# Designing a minibinder for the ATP synthase epsilon chain

The binder covers a patch of β-strands and neighbouring loops on the ATP synthase epsilon chain from the PVC group of bacteria, and reaches toward a helix beside them. It has 76 residues and meets this surface mainly through its first and third helices. All structures and binding effects here come from calculation, not experiment.

Target sequence: MSFQCTIVTPEQQLLDQTVTQAILPAHDGQIGILTSRAPLLVKLGLGKLQIDLAGGKRQTYLVDGGIAQMKDNKLTVLTSAAWAPQDIDAAAARAEYDEALNAKPSDQRGVQDRQRKLNRAKMKQEMAGAK

Starting binder: GEIFRFKFRFGNVTLTPKQIRFILFILRLFSEDDEEEIEELIEEVEERVEKLEKNGEEIDAEDIEEIVIDVIIERQ

Co-folded model of the target and the binder:
């Protein structure tokens, strides 16, 4: 069985398709979404968002934060930071990594932000290479 | 464009019009356009940002978006 999945950023709608499964990068781990589930609301972390389209194709997006809602057999993902693999500039991702590596944070929050930026840039480079 | 009826100022963070629109979109969606609830959510976000800045934390626009999401989830 299938459900509608919509992925939205401030700039655009990245996806609006019928899907059979989604795997979300919740801030505390991965969560699988299938049809016929109870409503849920989840905070997204940094990670890969995997979509299995009704035709059997699989798509992956990188997301960094946001919120996902499953309601009325519709998954809505709202995020300000999402990338499809084909839209990732590998050279820019490497520059992002180098910039974060050179940061000198002065508090615990800054240390966590640096690590998140390093992880995000690394994932971008991996996704751009894998296609 | 929509008029921004809600004035919000999250510490020393500068938000672009796109970031403001996204925050308002989230707030309106989860409050079902209840203006009083939106104001309450904004006030809670403002309080959290003020507390973080008083503790010396550096906050950017992405942090604001995450705080908005935290507030929404915690009120569900």
């Amino acid at each position: 069985m299938s459900f509608q999945c919509t992925i939205v950023t401030p700039e655009q709608q990245l996806l609006d398709q019928t899907v059979t499964q989604a795997i979300l990068p919740a801030h505390d781990g991965q969560i699988g979404i299938l049809t016929s589930r109870a409503p849920l609301l989840v905070k997204l972390g940094l990670g890969k968002l995997q979509i299995d389209l009704a035709g059997g194709k699989r798509q992956t997006y990188l997301v960094d934060g946001g919120i996902a809602q499953m309601k009325d057999n519709k998954l809505t993902v709202l995020t300000s930071a999402a990338w499809a693999p084909q839209d990732i500039d590998a050279a820019a991702a490497r520059a992002e990594y180098d910039e974060a590596l050179n940061a000198k944070p002065s508090d615990q929050r800054g240390v966590q932000d640096r690590q998140r930026k390093l992880n995000r840039a690394k994932m971008k480079q991996e996704m751009a290479g894998a296609k | 464009g929509e008029i921004f009826r809600f004035k919000f100022r999250f510490g020393n963070v500068t938000l672009t019009p796109k970031q403001i629109r996204f925050i308002l979109f989230i707030l309106r969606l989860f409050s079902e356009d209840d203006e009083e609830e939106i104001e309450e959510l904004i006030e809670e976000v403002e309080e959290r940002v003020e507390k973080l800045e008083k503790n010396g934390e550096e906050i950017d626009a992405e942090d604001i978006e995450e705080i908005v999401i935290d507030v929404i989830i915690e009120r569900q």

Each variant is built on, and compared with, the best design so far, called the reference. Mutations are always in the binder.

## 1. Lys18Arg + Gly56Asn + Glu57Met

Is Lys18Arg + Gly56Asn + Glu57Met a neutral change for binding?

Prediction: Yes, roughly neutral, so the starting design remains the reference.

In the first helix, Lys18 only grazes target Pro10 and Glu11, whereas Arg18 forms a salt bridge with Glu11 and a hydrogen bond to the Ser80 backbone. In a loop, Met57 gives up glutamate's salt bridge to target Arg109, but binder Asp60 picks one up. Position 56 makes no lasting contact either way. Gains and losses may cancel.

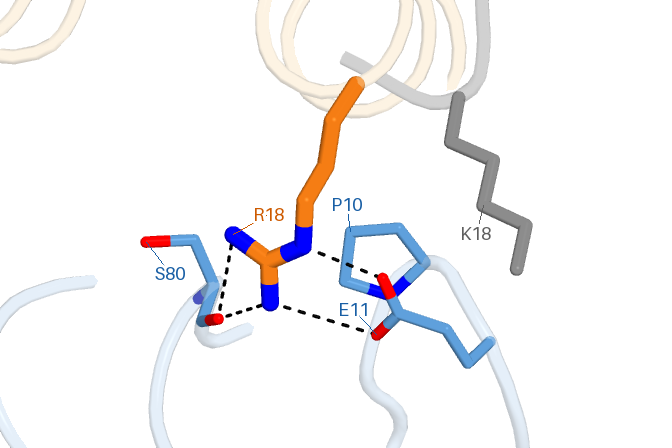
Lys18Arg beside target Pro10, Glu11 and Ser80, with the old side chain gray, the new one orange and target residues blue. In every panel, a dashed line is a polar contact in that particular model; the text follows the consensus of the predictions, so the two can differ.

## 2. Phe22Leu + Leu29Phe + Phe30Tyr

Does Phe22Leu + Leu29Phe + Phe30Tyr bind less or more avidly than the reference?

Prediction: Less avidly, and the reference stands.

All three sit in the first helix. Phe22 rests against target Pro10, Leu78, Thr79 and Ser80; the smaller leucine loses Leu78. Tyr30 keeps target Leu41 but loses Ile67. Phe29 packs against target Thr76 and Leu78, improving on leucine's light touch, but apparently cannot make up for the hydrophobic contact lost elsewhere.

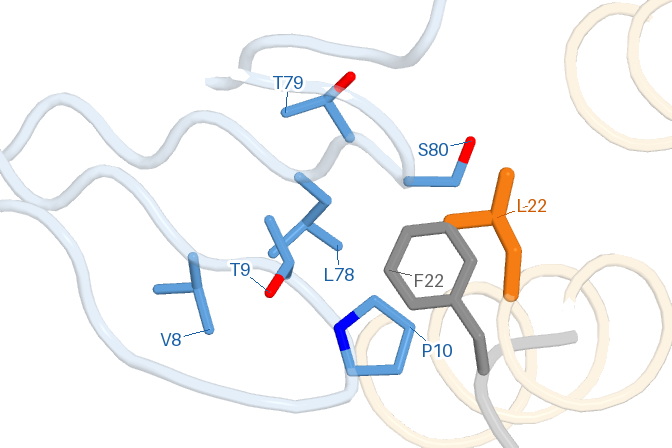
Phe22Leu with target Val8, Thr9, Pro10, Leu78, Thr79 and Ser80.

## 3. Glu57Tyr + Glu66Gln

Does Glu57Tyr + Glu66Gln improve binding?

Prediction: No, it makes binding worse. The reference is unchanged.

Two salt bridges disappear. Tyr57 still lies against target Arg109 but has no charge to pair with it. In the third helix, Gln66 only brushes target Lys43, which glutamate held. Since variant 1 tolerates losing Glu57, position 66 is the likelier cause, though it is not tested alone.

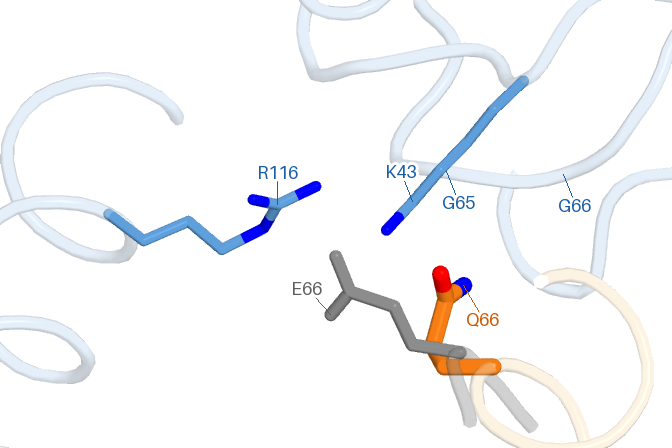
Glu66Gln with target Lys43, Gly65, Gly66 and Arg116.

## 4. Phe22Lys + Ile73Tyr

Does Phe22Lys + Ile73Tyr lose or gain affinity?

Prediction: It loses a great deal, and the reference stays.

The variant cannot be placed reliably on the target, so only the old contacts offer clues. Lysine brings a charge to where Phe22 meets target Pro10 and Leu78. Tyrosine brings a bulky ring to where Ile73, in the third helix, fits against target Leu41, Lys43 and Ile67. Either could disrupt the packing.

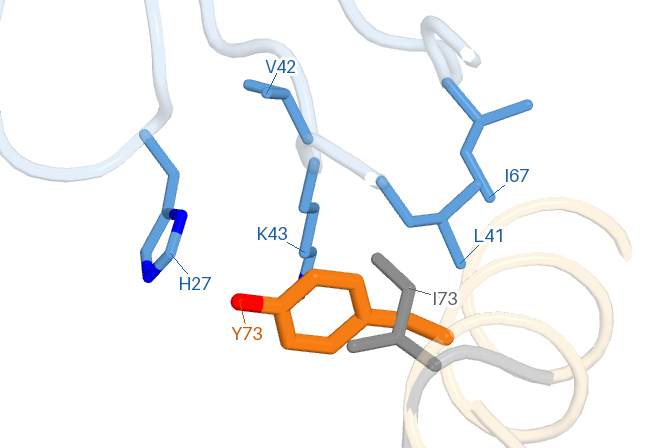
Ile73Tyr with target His27, Leu41, Val42, Lys43 and Ile67.

## 5. Phe22Tyr + Glu66Pro

Does Phe22Tyr + Glu66Pro bind less well than the reference?

Prediction: Yes, less well, so neither mutation is kept.

Again the binding geometry is uncertain. Tyrosine adds a hydroxyl to the ring that sits on target Pro10 and Leu78. Proline removes the charge that pairs with target Lys43 and, lacking a backbone NH, may distort the third helix.

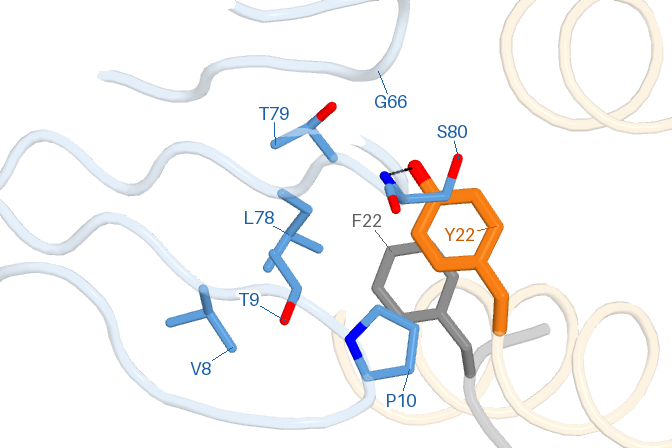
Phe22Tyr with target Val8, Thr9, Pro10, Gly66, Leu78, Thr79 and Ser80.

## 6. Gly56Tyr + Ile69Ser + Asp70Tyr

Should Gly56Tyr + Ile69Ser + Asp70Tyr be a priority to make?

Prediction: No, binding falls sharply. The reference holds.

No dependable model of the complex emerges. In the reference's third helix, Ile69 packs against target Lys43, Gly66 and Ile67, while Asp70 forms a salt bridge with Lys43. Small, polar serine and uncharged tyrosine probably undo both interactions. Gly56 has no stable target contact to lose.

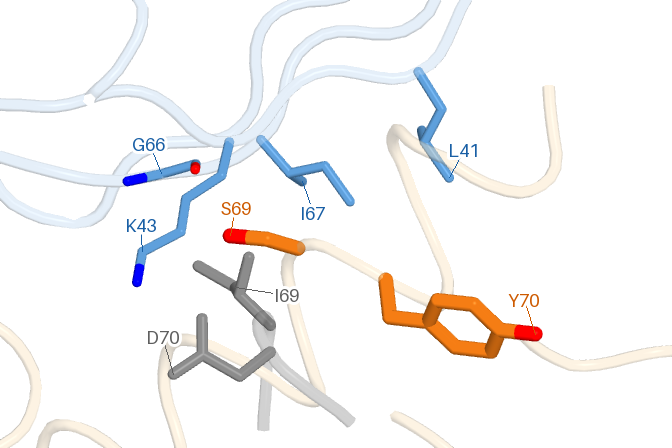
Ile69Ser + Asp70Tyr laid onto the reference's pose, with target Leu41, Lys43, Gly66 and Ile67.

## 7. Phe30Tyr + Glu57Asp + Glu66Met

Is Phe30Tyr + Glu57Asp + Glu66Met neutral as far as binding goes?

Prediction: No, it is detrimental, and the reference is retained.

Tyr30 keeps target Leu41 and Ile67 and adds Gln69, so its packing seems intact. The shorter Asp57 lets go of target Arg109, and Met66 touches target Lys43 without a salt bridge. As in variant 3, the lost charge pairs are a plausible explanation.

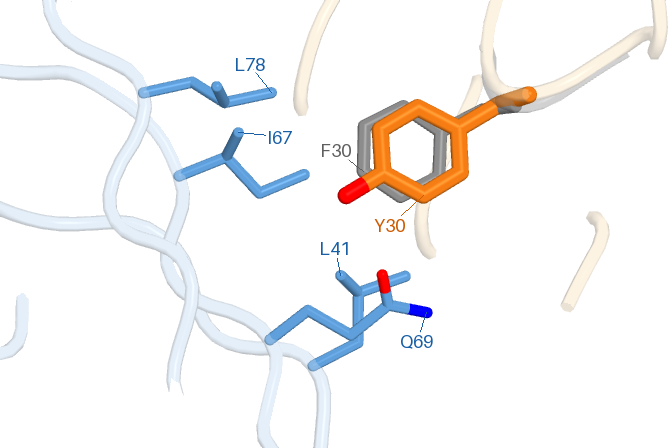
Phe30Tyr with target Leu41, Ile67, Gln69 and Leu78.

## 8. Phe25Met + Lys51Glu

Does Phe25Met + Lys51Glu bind less or more avidly than the reference?

Prediction: Far more avidly. This variant becomes the reference.

In the first helix, Phe25 packs only against target Leu78, while flexible Met25 also reaches Val8, Thr9 and Pro10. Binder Ile26 now meets target Ile67, and binder Leu29 meets Gln69 and Leu78. The helix seems to seat better, despite lost contacts at binder Phe30, Glu57 and Glu65. Position 51, in the second helix, makes no steady contact before or after, though its charge reversal could contribute indirectly.

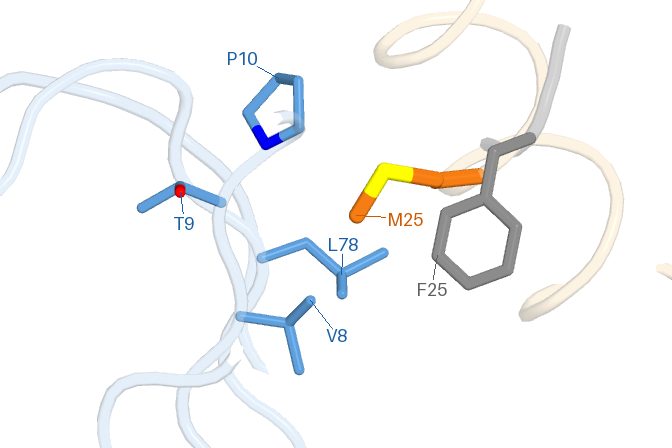
Phe25Met with target Val8, Thr9, Pro10 and Leu78.

## 9. Thr14Pro + Glu65Ile + Ile69Val

Does Thr14Pro + Glu65Ile + Ile69Val improve binding?

Prediction: Yes. All three mutations join the previous two in a new reference.

The mutated residues' own contacts explain little. Loop position 14 stays off the target. In the third helix, Ile65 grazes target Pro10 and Ser80, where glutamate grazed Ser80, and Val69 keeps isoleucine's partners. A subtle repositioning may be responsible: binder Phe22 gains target Val8 and Thr9, and binder Ile26 gains Leu78. Meanwhile, binder Lys18 and Met25 lose Pro10, and Asp60 loses Arg109.

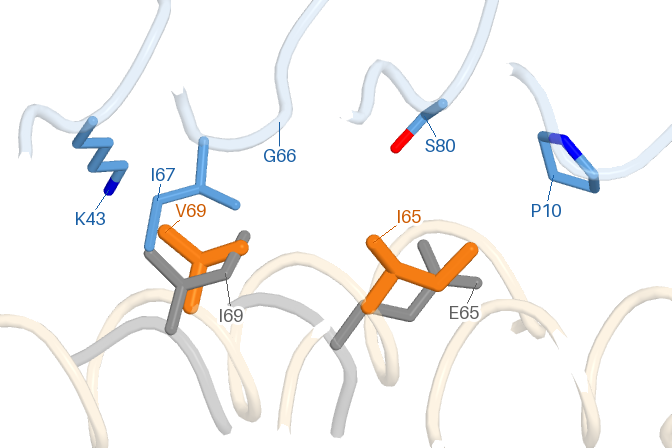
Ile69Val + Glu65Ile with target Pro10, Lys43, Gly66, Ile67 and Ser80.

## 10. Met25Phe + Ile73Val

Does Met25Phe + Ile73Val lose or gain affinity?

Prediction: It loses affinity, so variant 9 remains the reference.

Restoring Phe25 keeps target Leu78 but gives up Val8, and binder Ile26 loses Ile67, consistent with methionine having helped in variant 8. Ile73 spans target Leu41, Val42, Lys43 and Ile67, whereas valine, one carbon smaller, holds only Leu41. Both mutations probably cost something.

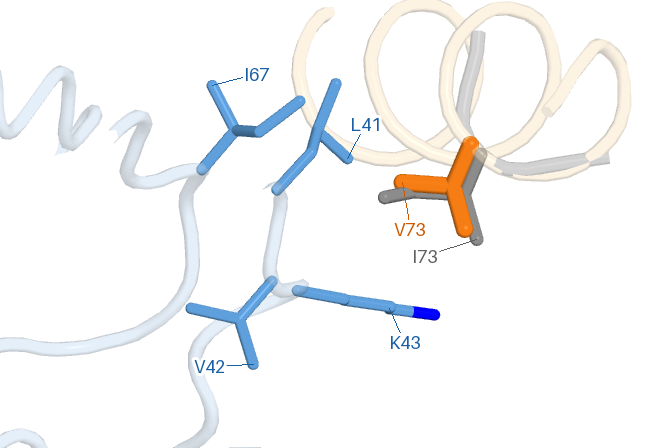
Ile73Val with target Leu41, Val42, Lys43 and Ile67.

## 11. Lys18Ser + Glu66Asp + Ile72Val

Does Lys18Ser + Glu66Asp + Ile72Val bind less well than the reference?

Prediction: No, about as well. The reference carries on unchanged.

Asp66 preserves the salt bridge to target Lys43, and Val72, in the third helix, still packs against target Ile67. Ser18 loses lysine's bridge to target Glu11, and binder Glu32 loses its bridge to Lys71. These two pairs appear dispensable here, perhaps helped by binder Leu29 gaining Ile67.

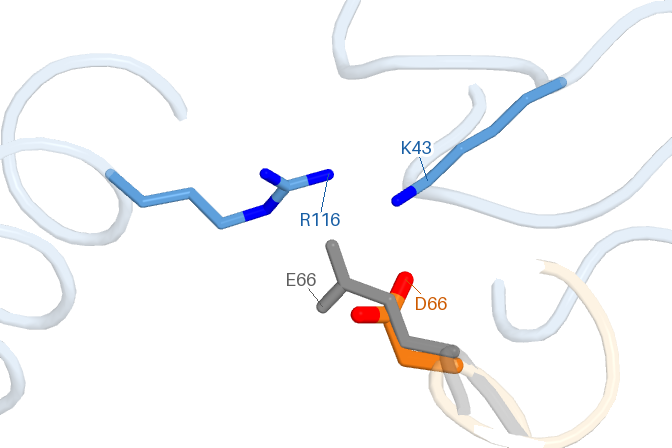
Glu66Asp with target Lys43 and Arg116.

## 12. Lys18Leu + Asp63Asn + Glu66Asp

Does Lys18Leu + Asp63Asn + Glu66Asp deserve priority?

Prediction: No, binding falls, and the reference is kept.

Leu18 cannot pair with target Glu11, and this time Asp66 fails to hold target Lys43. Uncharged Asn63, in the third helix, loses the salt bridge to target Arg109, and binder Glu58 loses its backbone hydrogen bond to that arginine. Variant 11 tolerates changes at 18 and 66, which casts suspicion on Asp63Asn without proving its role.

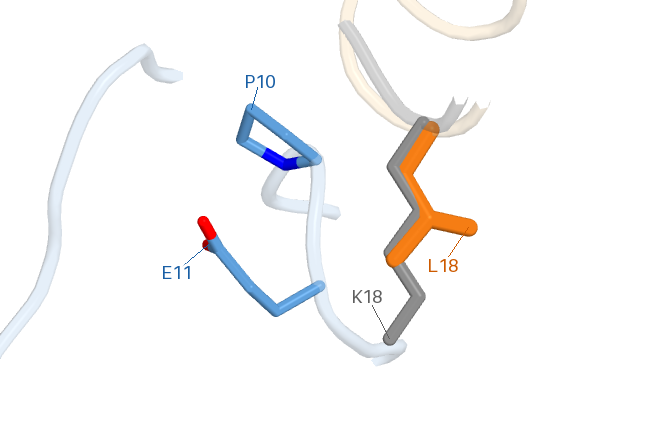
Lys18Leu with target Pro10 and Glu11.

## 13. Phe22Leu + Leu29Arg + Asp63Pro

Is Phe22Leu + Leu29Arg + Asp63Pro a neutral change?

Prediction: No, it is severely detrimental. The reference stays.

The modelled placement is unreliable, but each mutation has a plausible cost. Leucine offers less surface than Phe22 to target Val8, Pro10 and Leu78. Arginine puts a charge where Leu29 packs against target Gln69, Thr76 and Leu78. Proline removes Asp63's bridge to target Arg109 and may strain the helix.

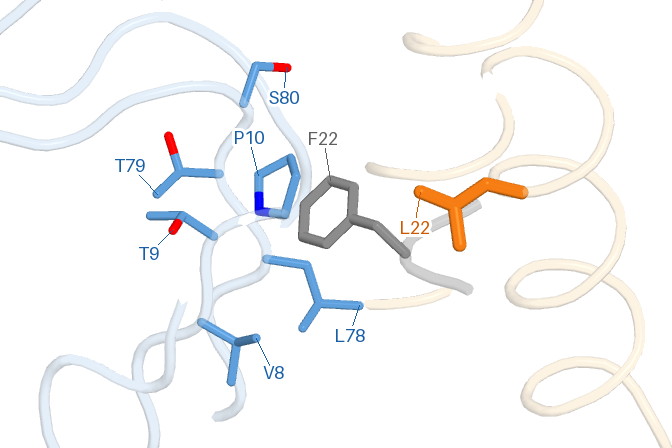
Phe22Leu laid onto the reference's pose, with target Val8, Thr9, Pro10, Leu78, Thr79 and Ser80.

## 14. Phe22Tyr + Glu57Asp + Glu66Phe

Does Phe22Tyr + Glu57Asp + Glu66Phe bind less or more avidly than the reference?

Prediction: Far less avidly, so it is set aside.

Tyr22 makes hydrogen bonds to the backbone of target Leu78 and Thr79 but loses Val8. Asp57 drops the bridge to target Arg109 while staying near the like-charged Asp107. Phe66 trades the Lys43 bridge for packing against target Arg116. The new contacts apparently fall well short of replacing the old.

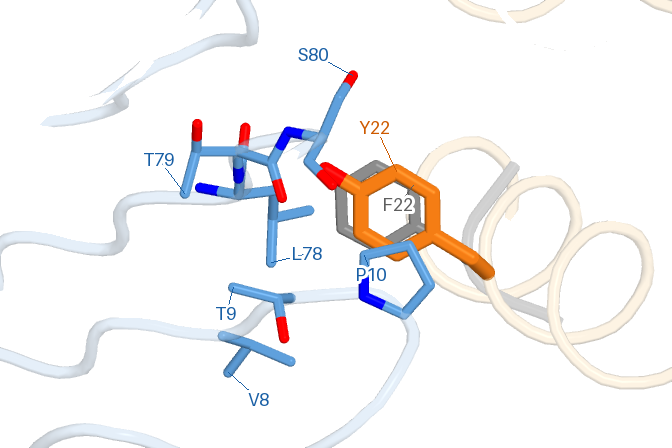
Phe22Tyr with target Val8, Thr9, Pro10, Leu78, Thr79 and Ser80.

## 15. Gln19Val + Ile59Leu + Ile72Val

Does Gln19Val + Ile59Leu + Ile72Val improve binding?

Prediction: No, it is roughly neutral, and the reference stands.

Little changes at the interface. Val19, in the first helix, loses only a glancing contact with target Pro10. Loop residue Leu59 skims target Arg109 as isoleucine does, and Val72 again keeps target Ile67.

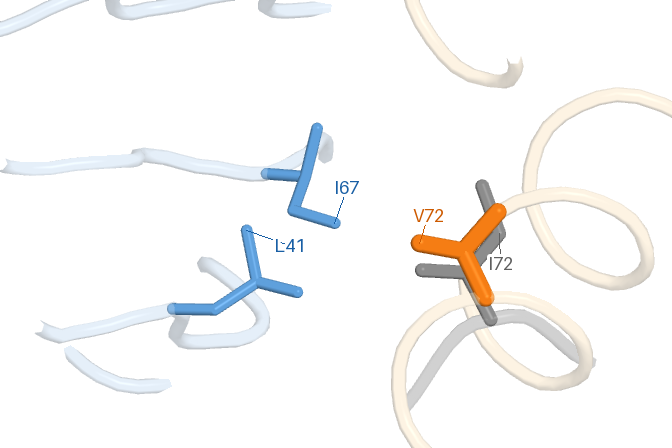
Ile72Val with target Leu41 and Ile67.

## 16. Arg21Asn + Ile65Leu + Ile73Thr

Does Arg21Asn + Ile65Leu + Ile73Thr lose or gain affinity?

Prediction: It loses affinity, leaving the reference in place.

Position 21, in the first helix, has no lasting contact either way, and Leu65 sits more firmly against target Ser80. Smaller, polar Thr73 keeps target Lys43 but loses Leu41, Val42 and Ile67. As with valine in variant 10, underfilling this site is a likely cost.

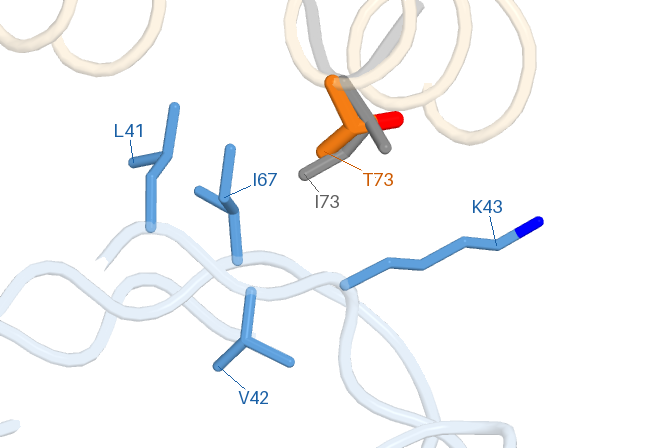
Ile73Thr with target Leu41, Val42, Lys43 and Ile67.

## What this target wants from a binder

The best design is variant 9, carrying Thr14Pro + Phe25Met + Lys51Glu + Glu65Ile + Ile69Val. It is predicted to bind far better than the starting design, through a confidently modelled interface.

Final binder: GEIFRFKFRFGNVPLTPKQIRFILMILRLFSEDDEEEIEELIEEVEERVEELEKNGEEIDAEDIIEIVVDVIIERQ

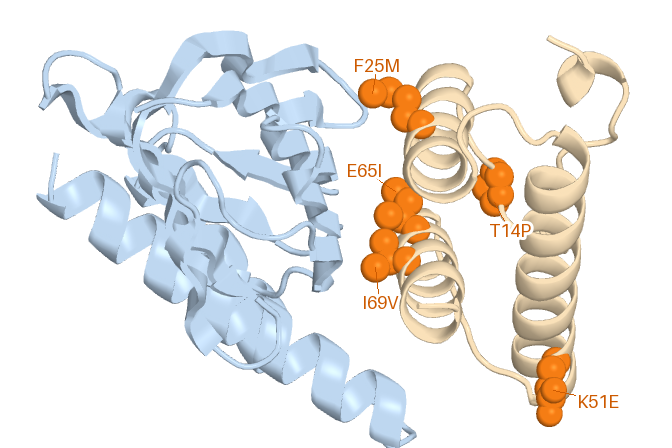
The final complex, with the target pale blue, the binder pale orange and side chains that differ from the start as orange spheres.

The predictions favor close hydrophobic packing on two neighbouring areas, although no mutation is tested alone. Over target Val8, Pro10 and Leu78, they favor binder Phe22 and Met25, supported by Ile26 and Leu29. Over target Leu41, Lys43 and Ile67, they favor isoleucine at binder position 73, with a branched hydrophobic residue, valine or isoleucine, at 69 and 72.

Around this core, they favor acidic binder residues: Glu66 and Asp70 for target Lys43, and Asp63 for target Arg109. Binder positions 18, 19, 57 and 59 appear more forgiving.

The predictions argue against replacing Phe22 or Ile73, putting polar or charged side chains at 29 or 69, removing the acids at 63, 66 or 70, and introducing proline into the third helix.